Nanobody recognition of an archaeal Srp19

The target was Srp19, a protein of the signal recognition particle, from a Candidatus Bathyarchaeota archaeon.

Target sequence: MRKKRRLVFWPAYFESNNTRGEGRRVPKAQAIRSVSIGELYRAAEELELNPELKPSSAYTKKPWDRTGSVIVNKAKSKTLTTTEIASRIRSNRSKR

Starting binder, a 112-residue nanobody: EVQLVESGGGLVQAGGSLRLSCVASGIGADIEIAAWYRQPPGNERDWVATISPIRTKYADSVKGRFTVSRDNAKNTLYLQMNSLEPEDTATYYCWDLFRNIWGQGTLVTVSS

In silico complex, binder last:
Amino acid sequence: MRKKRRLVFWPAYFESNNTRGEGRRVPKAQAIRSVSIGELYRAAEELELNPELKPSSAYTKKPWDRTGSVIVNKAKSKTLTTTEIASRIRSNRSKR
Amino acid sequence: EVQLVESGGGLVQAGGSLRLSCVASGIGADIEIAAWYRQPPGNERDWVATISPIRTKYADSVKGRFTVSRDNAKNTLYLQMNSLEPEDTATYYCWDLFRNIWGQGTLVTVSS
Repeated sequence: MRKKRRLVFWPAYFESNNTRGEGRRVPKAQAIRSVSIGELYRAAEELELNPELKPSSAYTKKPWDRTGSVIVNKAKSKTLTTTEIASRIRSNRSKR
Repeated sequence: EVQLVESGGGLVQAGGSLRLSCVASGIGADIEIAAWYRQPPGNERDWVATISPIRTKYADSVKGRFTVSRDNAKNTLYLQMNSLEPEDTATYYCWDLFRNIWGQGTLVTVSS
């Protein structure tokens, strides 16, 4: 029986105000200030990742900060997907 | 600040219909991506629907009975609920994903 592979993303992964110890997973130069769950969801949706929301979930490294998370089907490595999401969020911000 | 206010809840007989509203007010109160959640008495919040510029998605339990729509001119989201059943009894909340804010909820009671 084959399980469907899923990736989980938190806003903390992309947050420029976070250190890597606090959960940032992109270089600070590629990070985003005060990233929201909605920006994460929109980016995943635009990348055709078919995102699902999980509200009130907490990232293990920040259990006090219940921002929610976005779950996508794995199509590429998590590292590449993380980079693509970060780039899309930055692009979306520059259009505003 | 932007605030969300749900309304339209009430008591309805099984098989009936209700339309809920979620009005966003305040400076910059446009809503791009939002969701409806519900919390049955004594239970956790359950996902109902999500609306974005790209698509609208529904939980399997409400598919075909509930419809989300929006009126951008009024910064209002709607949840049209048809064929209501007692299991739909809950407090219904809207969630603005960009601002990460929730409304205070509106109670829907479906009697048998």

The site comprised a helical stretch from Ile37 to Glu46, rich in glutamate and including Tyr41 and Arg42, together with Leu53 on a strand and loop residues such as Asn50, Pro55 and Arg66. Numbering runs sequentially along each chain, without an antibody scheme. All structures and binding effects described here were computed, not measured. Each round altered the best design so far, called the reference.

1. The binder received p.Glu32Asp and p.Ile54Leu. Glu32, in CDR1, had grazed target Arg42 and Arg96, while Ile54, in CDR2, had rested against target Glu45 and Glu46. The pair left an equally good predicted binder, and the reference stayed. Asp32 grazed only Arg96, Leu54 kept both contacts, and binder Arg55 gained a salt bridge to Glu45, without evident benefit.

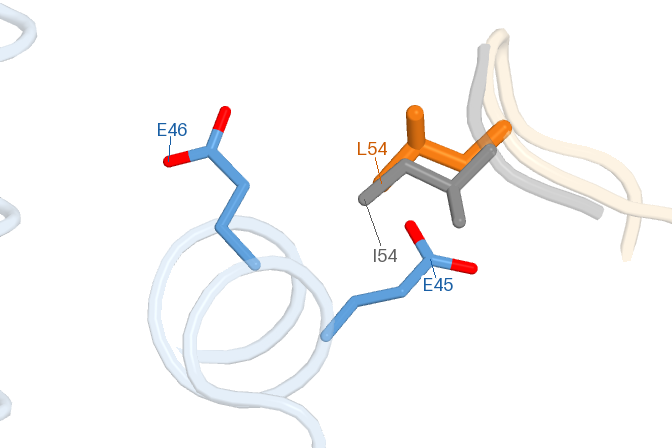
The p.Ile54Leu change beside target Glu45 and Glu46, with the old side chain gray, the new one orange and target residues blue. The close-ups each come from a single predicted structure, whose polar contacts are dashed; the text counts only contacts that most of the models share.

2. The change p.Ile31Val shortened a CDR1 residue that had no steady target contact. The variant was predicted to perform on par with the reference and was not kept. Val31 also lacked steady contact, which probably explained the indifference, although the bridge from binder Arg55 to target Glu45 appeared again.

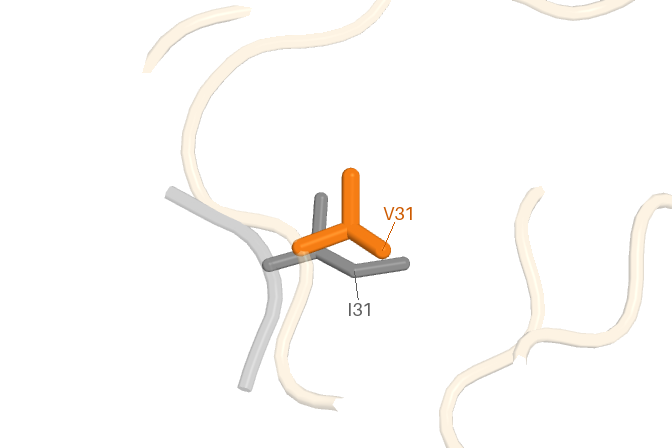
The p.Ile31Val change, with no target residue near enough to be drawn.

3. This round combined p.Ile33Asp and p.Ile54Asn. Ile33, in CDR1, had packed against target Tyr41 and Arg42, and Ile54 against Glu45 and Glu46. With both changes, predicted binding weakened, and they were dropped. Asp33 formed a salt bridge with Arg42 but lay near the like charge of Glu45. Asn54 only brushed Glu46, and binder Leu97 lost target Ile37. Lost packing and repulsion plausibly outweighed the new bridge.

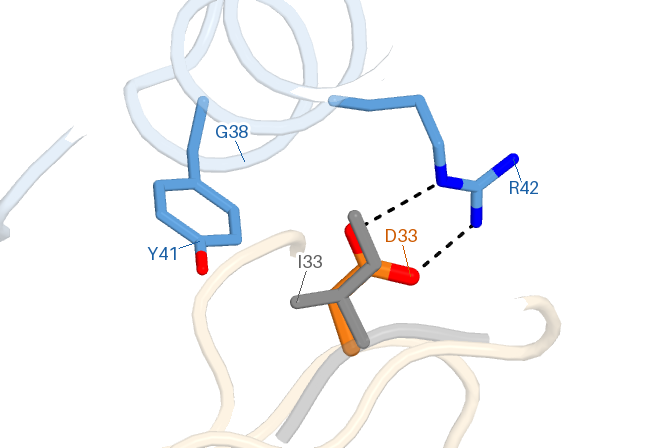
The p.Ile33Asp change with target Gly38, Tyr41 and Arg42.

4. In CDR3, p.Asn100Arg replaced a residue in faint contact with target Ile37 and Thr67. According to the prediction, this made the binder worse at holding the target, and Asn100 stayed. Arg100 packed against both residues and binder Lys57 gained a hydrogen bond to the target Asn50 backbone, but binder Leu97 lost its backbone hydrogen bond with target Gly38. The longer side chain may have unsettled the loop.

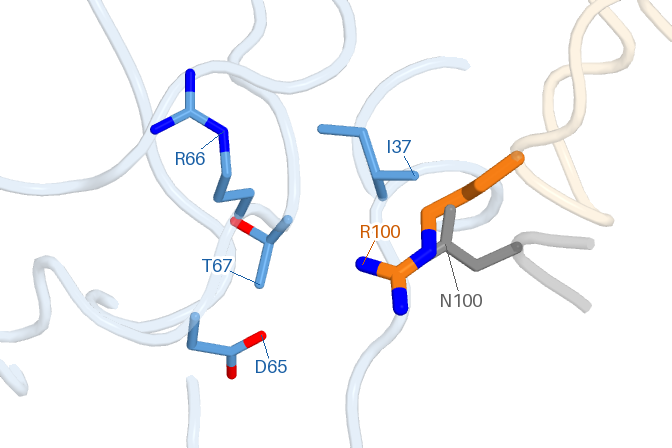
The p.Asn100Arg change with target Ile37, Asp65, Arg66 and Thr67.

5. The change p.Leu97Arg altered the CDR3 residue that had nestled among target Ile37, Gly38, Tyr41 and Leu53, with a backbone hydrogen bond to Gly38. Given arginine here, the binder was expected to bind far worse, and the change was discarded. The complex could not be modelled with confidence. This largely nonpolar patch probably offered a charged group little compensation for shedding water.

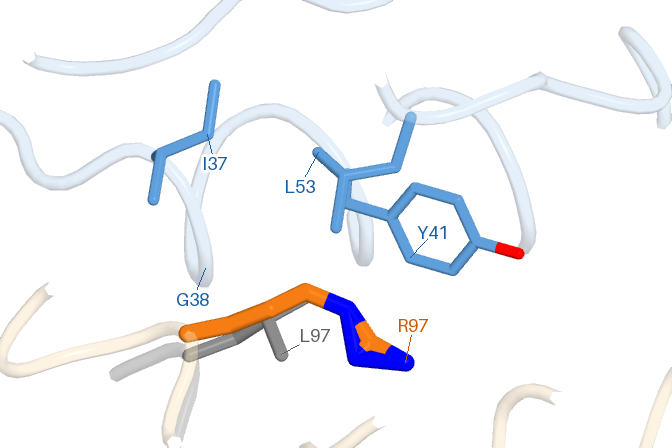
The p.Leu97Arg change with target Ile37, Gly38, Tyr41 and Leu53.

6. In CDR2, p.Arg55Lys replaced a residue that had only skimmed target Glu45. It left a binder of much the same predicted strength, and Arg55 was retained. Lys55 lightly touched target Glu45 and Asn50, so one loosely engaged positive charge seemed to serve as well as another.

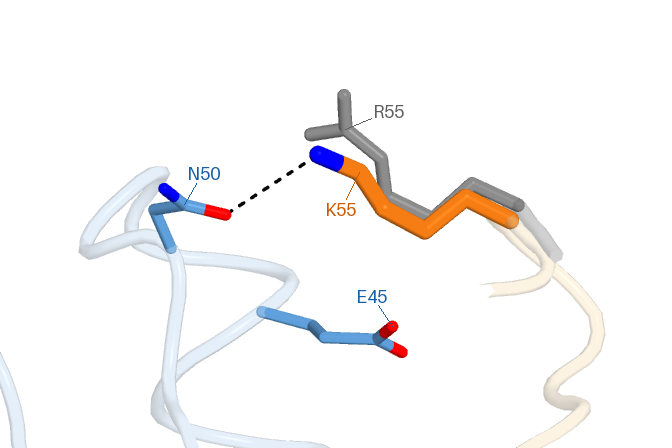
The p.Arg55Lys change with target Glu45 and Asn50.

7. The binder received p.Ile54Leu and p.Phe98Tyr. Ile54 had lain against target Glu45 and Glu46, and Phe98, in CDR3, against Gly38 and Glu39. The variant was predicted to outperform the reference and replaced it. Leu54 kept its partners, Tyr98 packed on Glu39 alone, and binder Arg55 bridged to Glu45. Leu54 and that bridge had both appeared in round 1 without gain, hinting that tyrosine's hydroxyl suited these polar surroundings, but neither change was tested alone.

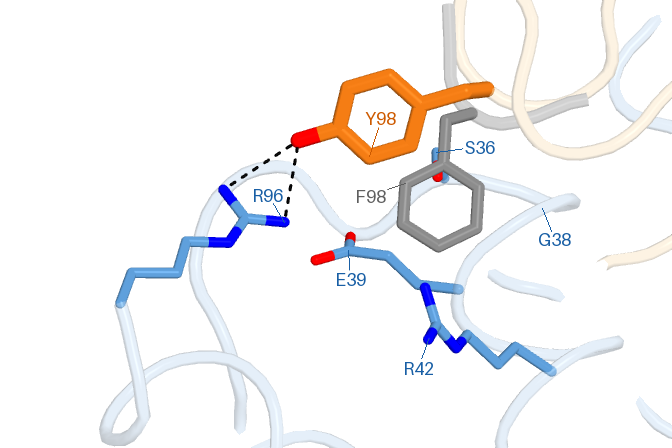
The p.Phe98Tyr change with target Ser36, Gly38, Glu39, Arg42 and Arg96.

8. The change p.Leu97Met replaced the branched residue that had contacted target Ile37, Gly38, Tyr41 and Leu53. With methionine, modelled binding weakened, and leucine stayed. Met97 preserved the backbone hydrogen bond and the other packing but missed Ile37, a possible cause of the decline.

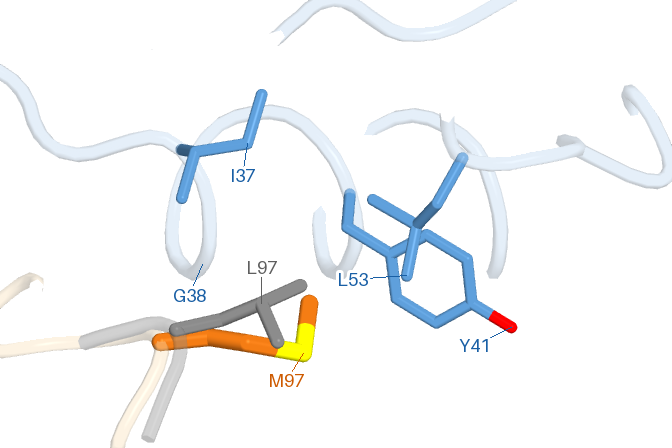
The p.Leu97Met change with target Ile37, Gly38, Tyr41 and Leu53.

9. In CDR2, p.Ser52Ile replaced a serine that had hydrogen-bonded to target Glu45. According to the prediction, the binder became better at holding the target, and this design became the reference. Ile52 packed against target Tyr41, Arg42 and Glu45, probably gaining from their ring and nonpolar stems. Binder Arg55 gained a hydrogen bond to the Glu45 backbone, and binder Lys57 gained packing and a salt bridge with that residue. Meanwhile, binder Leu54, Lys57 and Leu97 lost contact with target Glu45, Pro51 and Ile37, respectively.

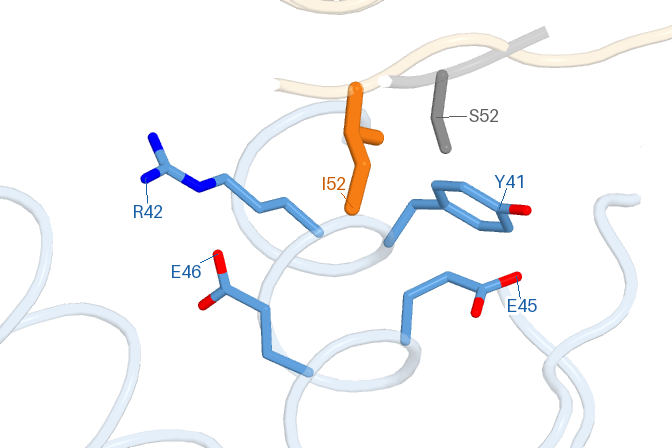
The p.Ser52Ile change with target Tyr41, Arg42, Glu45 and Glu46.

10. This round paired p.Ile33Ser with p.Ile52Trp. Ile33 had packed on target Gly38 and Arg42, and Ile52 on Tyr41, Arg42 and Glu45. Given both, the binder was expected to bind far worse, and the pair was rejected. No reliable binding arrangement emerged. Serine may have left a gap, tryptophan may have crowded the helix, or both.

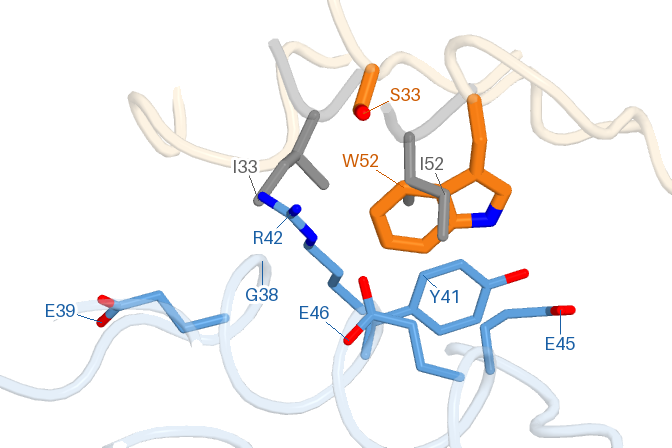
The p.Ile52Trp and p.Ile33Ser changes with target Gly38, Glu39, Tyr41, Arg42, Glu45 and Glu46.

11. The binder received p.Arg55His and p.Leu97Ala. Arg55 had formed salt bridges with target Glu45 and Glu48, also packing on Glu45 and hydrogen-bonding to its backbone. Leu97 had covered target Gly38, Tyr41 and Leu53. The changes left a much weaker predicted binder and were dropped. His55 merely grazed Glu45, Ala97 kept only the backbone bond to Gly38, and binder Lys57 stopped packing on Glu45. New hydrogen bonds from binder Lys57 to target Pro51 and binder Tyr98 to target Ser36 apparently could not offset the combined loss of charge pairing and nonpolar bulk.

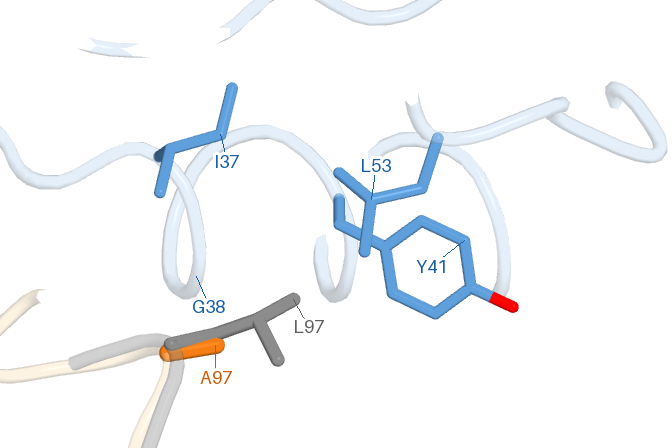
The p.Leu97Ala change with target Ile37, Gly38, Tyr41 and Leu53.

12. Within CDR3, p.Tyr98Phe accompanied p.Asn100Ser. Tyr98 had rested on target Glu39, and Asn100 had brushed Arg66 and Thr67. The variant was predicted to perform far below the reference, which stayed. Phe98 still packed on Glu39, while Ser100 had no steady contact. These small differences did not explain so large a drop or show which change caused it.

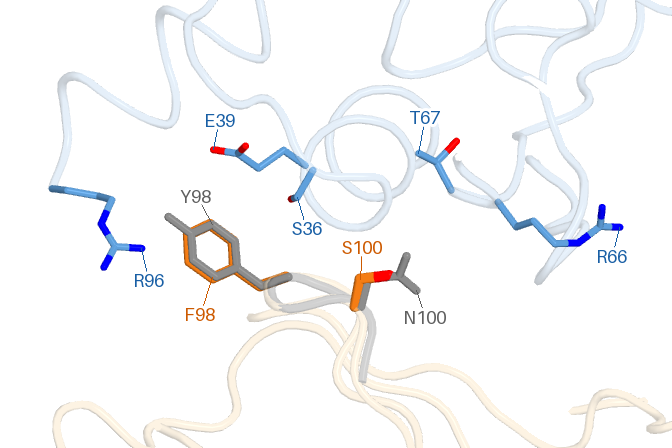
The p.Tyr98Phe and p.Asn100Ser changes with target Ser36, Glu39, Arg66, Thr67 and Arg96.

13. This round joined p.Thr50Ile in CDR2 with p.Trp95Thr in CDR3. Thr50 had touched target Tyr41, and Trp95 had packed on Leu53 and Pro55. With these changes, predicted binding held steady, and neither was adopted. The binder shifted, and Ile50 took over Leu53 and Pro55 while Thr95 made no steady contact. Binder Trp47 replaced Tyr37 on Pro55, binder Glu32 bridged to target Arg42, and binder Ile52 lost Arg42 and Glu45. The gains and losses seemed to balance.

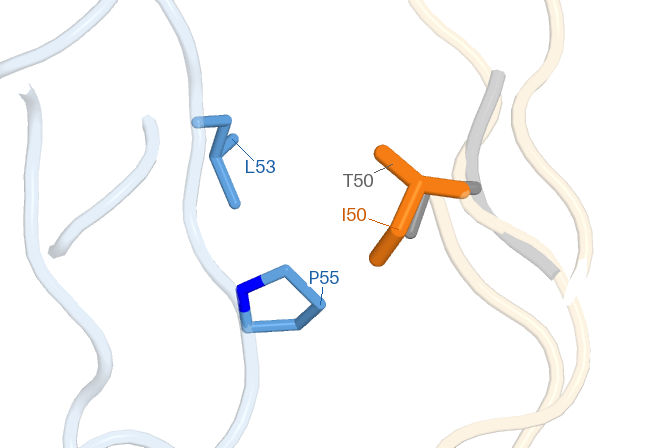
The p.Thr50Ile change with target Leu53 and Pro55, the old binder laid onto the new pose.

14. The single change p.Trp95Lys removed the ring that had lain against target Leu53 and Pro55. According to the prediction, the binder was no better or worse at holding the target, and Trp95 stayed. Lys95 found no steady partner, and the binder again shifted. Its Trp47 packed on Pro55, Tyr37 switched to hydrogen-bonding with the Pro55 backbone, and Glu32 bridged to target Arg42. These gains probably compensated for packing lost at binder positions 33, 37, 50 and 95.

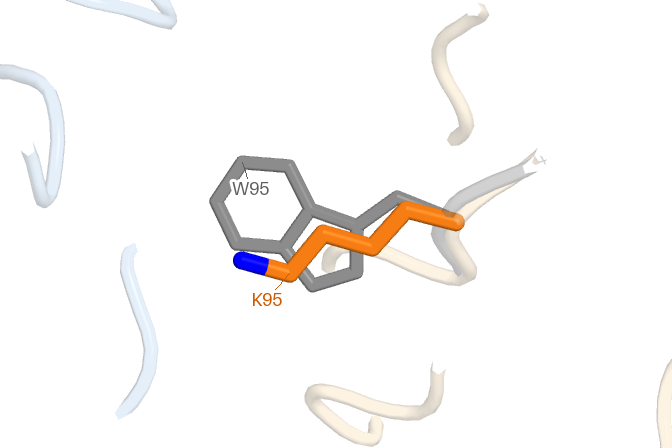
The p.Trp95Lys change, with the old binder laid onto the new pose and no target residue near enough to be drawn.

15. The change p.Leu97Met was made in the reference carrying Ile52, where Leu97 had packed on target Gly38, Tyr41 and Leu53. Given methionine, the binder was expected to bind better, and it became the reference. Met97 kept the same partners and the backbone bond to Gly38, so contacts alone did not explain the gain. Unlike in round 8, there was no target Ile37 contact to forfeit, and the flexible chain may have suited the adjusted interface.

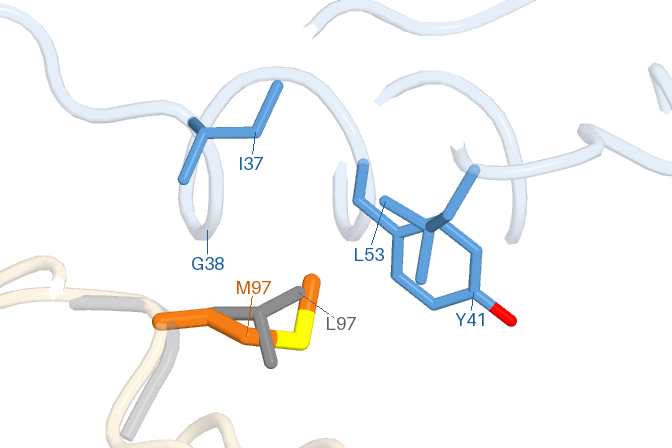
The p.Leu97Met change with target Ile37, Gly38, Tyr41 and Leu53.

16. The change p.Asn100Asp replaced an amide that by then hydrogen-bonded to the backbone of target Arg66. It left a far weaker predicted binder and was discarded. Asp100 only brushed target Thr67, and binder Trp102 lost target Pro55. Aspartate cannot donate a side-chain hydrogen bond, and the declines with arginine and, less conclusively, serine suggested that asparagine's size and neutral amide both mattered.

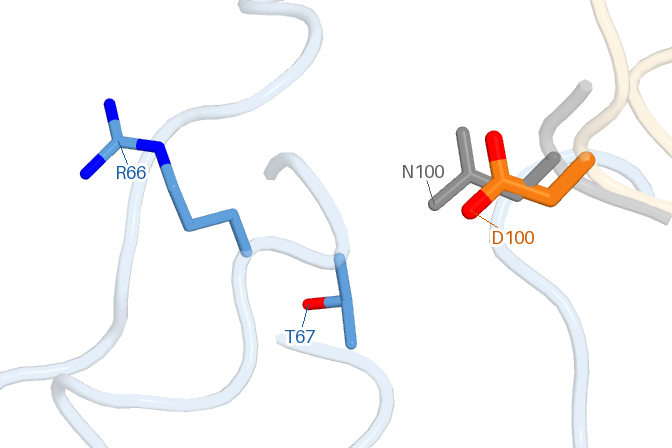
The p.Asn100Asp change with target Arg66 and Thr67.

17. The binder received p.Asp30Asn and p.Lys57Arg. Asp30, in CDR1, had no steady target contact, while Lys57 had packed and formed a salt bridge with target Glu45 and hydrogen-bonded to Asn50. The variant was predicted to match the reference, which was retained. Asn30 remained unengaged, and Arg57 lost the packing but kept both polar links, which were probably what counted.

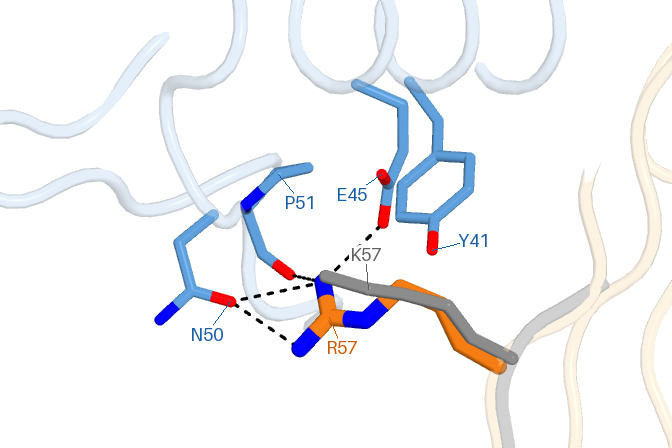
The p.Lys57Arg change with target Tyr41, Glu45, Asn50 and Pro51.

The best design came from round 15 and carried p.Ser52Ile, p.Ile54Leu, p.Leu97Met and p.Phe98Tyr. It was predicted to bind far better than the starting nanobody, with a confidently modelled interface.

Final sequence: EVQLVESGGGLVQAGGSLRLSCVASGIGADIEIAAWYRQPPGNERDWVATIIPLRTKYADSVKGRFTVSRDNAKNTLYLQMNSLEPEDTATYYCWDMYRNIWGQGTLVTVSS

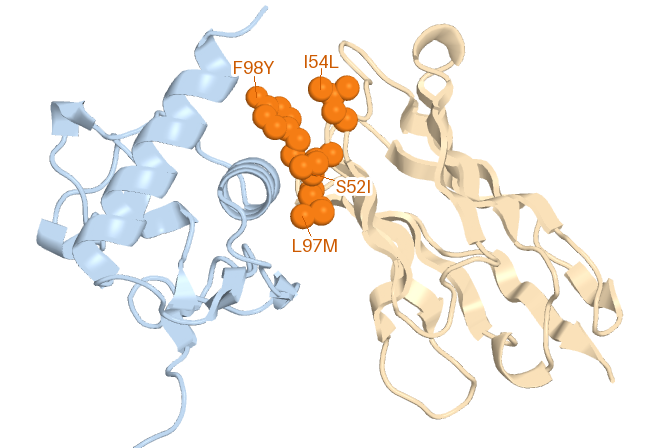
The whole final complex, with the target pale blue, the binder pale orange and side chains that differ from the start as orange spheres.

For this target, the predictions favored nonpolar packing along the helix, flanked by polar links. Binder position 97 needed a sizeable nonpolar side chain against target Gly38, Tyr41 and Leu53, with its backbone bonded to Gly38; whether leucine or methionine served better depended on the surrounding design. Isoleucines at binder positions 33 and 52 covered the helix around target Arg42. Positive residues at 55 and 57 complemented target Glu45 and Glu48, while the favored design placed tyrosine at 98 against target Glu39 and asparagine at 100 beside the target Arg66 backbone. Target Pro55 drew aromatic cover, although binder Trp95 was replaceable when the binder shifted.

The predictions argued against arginine at binder position 97 and against arginine or aspartate at 100. They also disfavored paired changes that made 33 and 54 polar, shrank 33 while enlarging 52, stripped charge from 55 and bulk from 97, or put phenylalanine at 98 with serine at 100.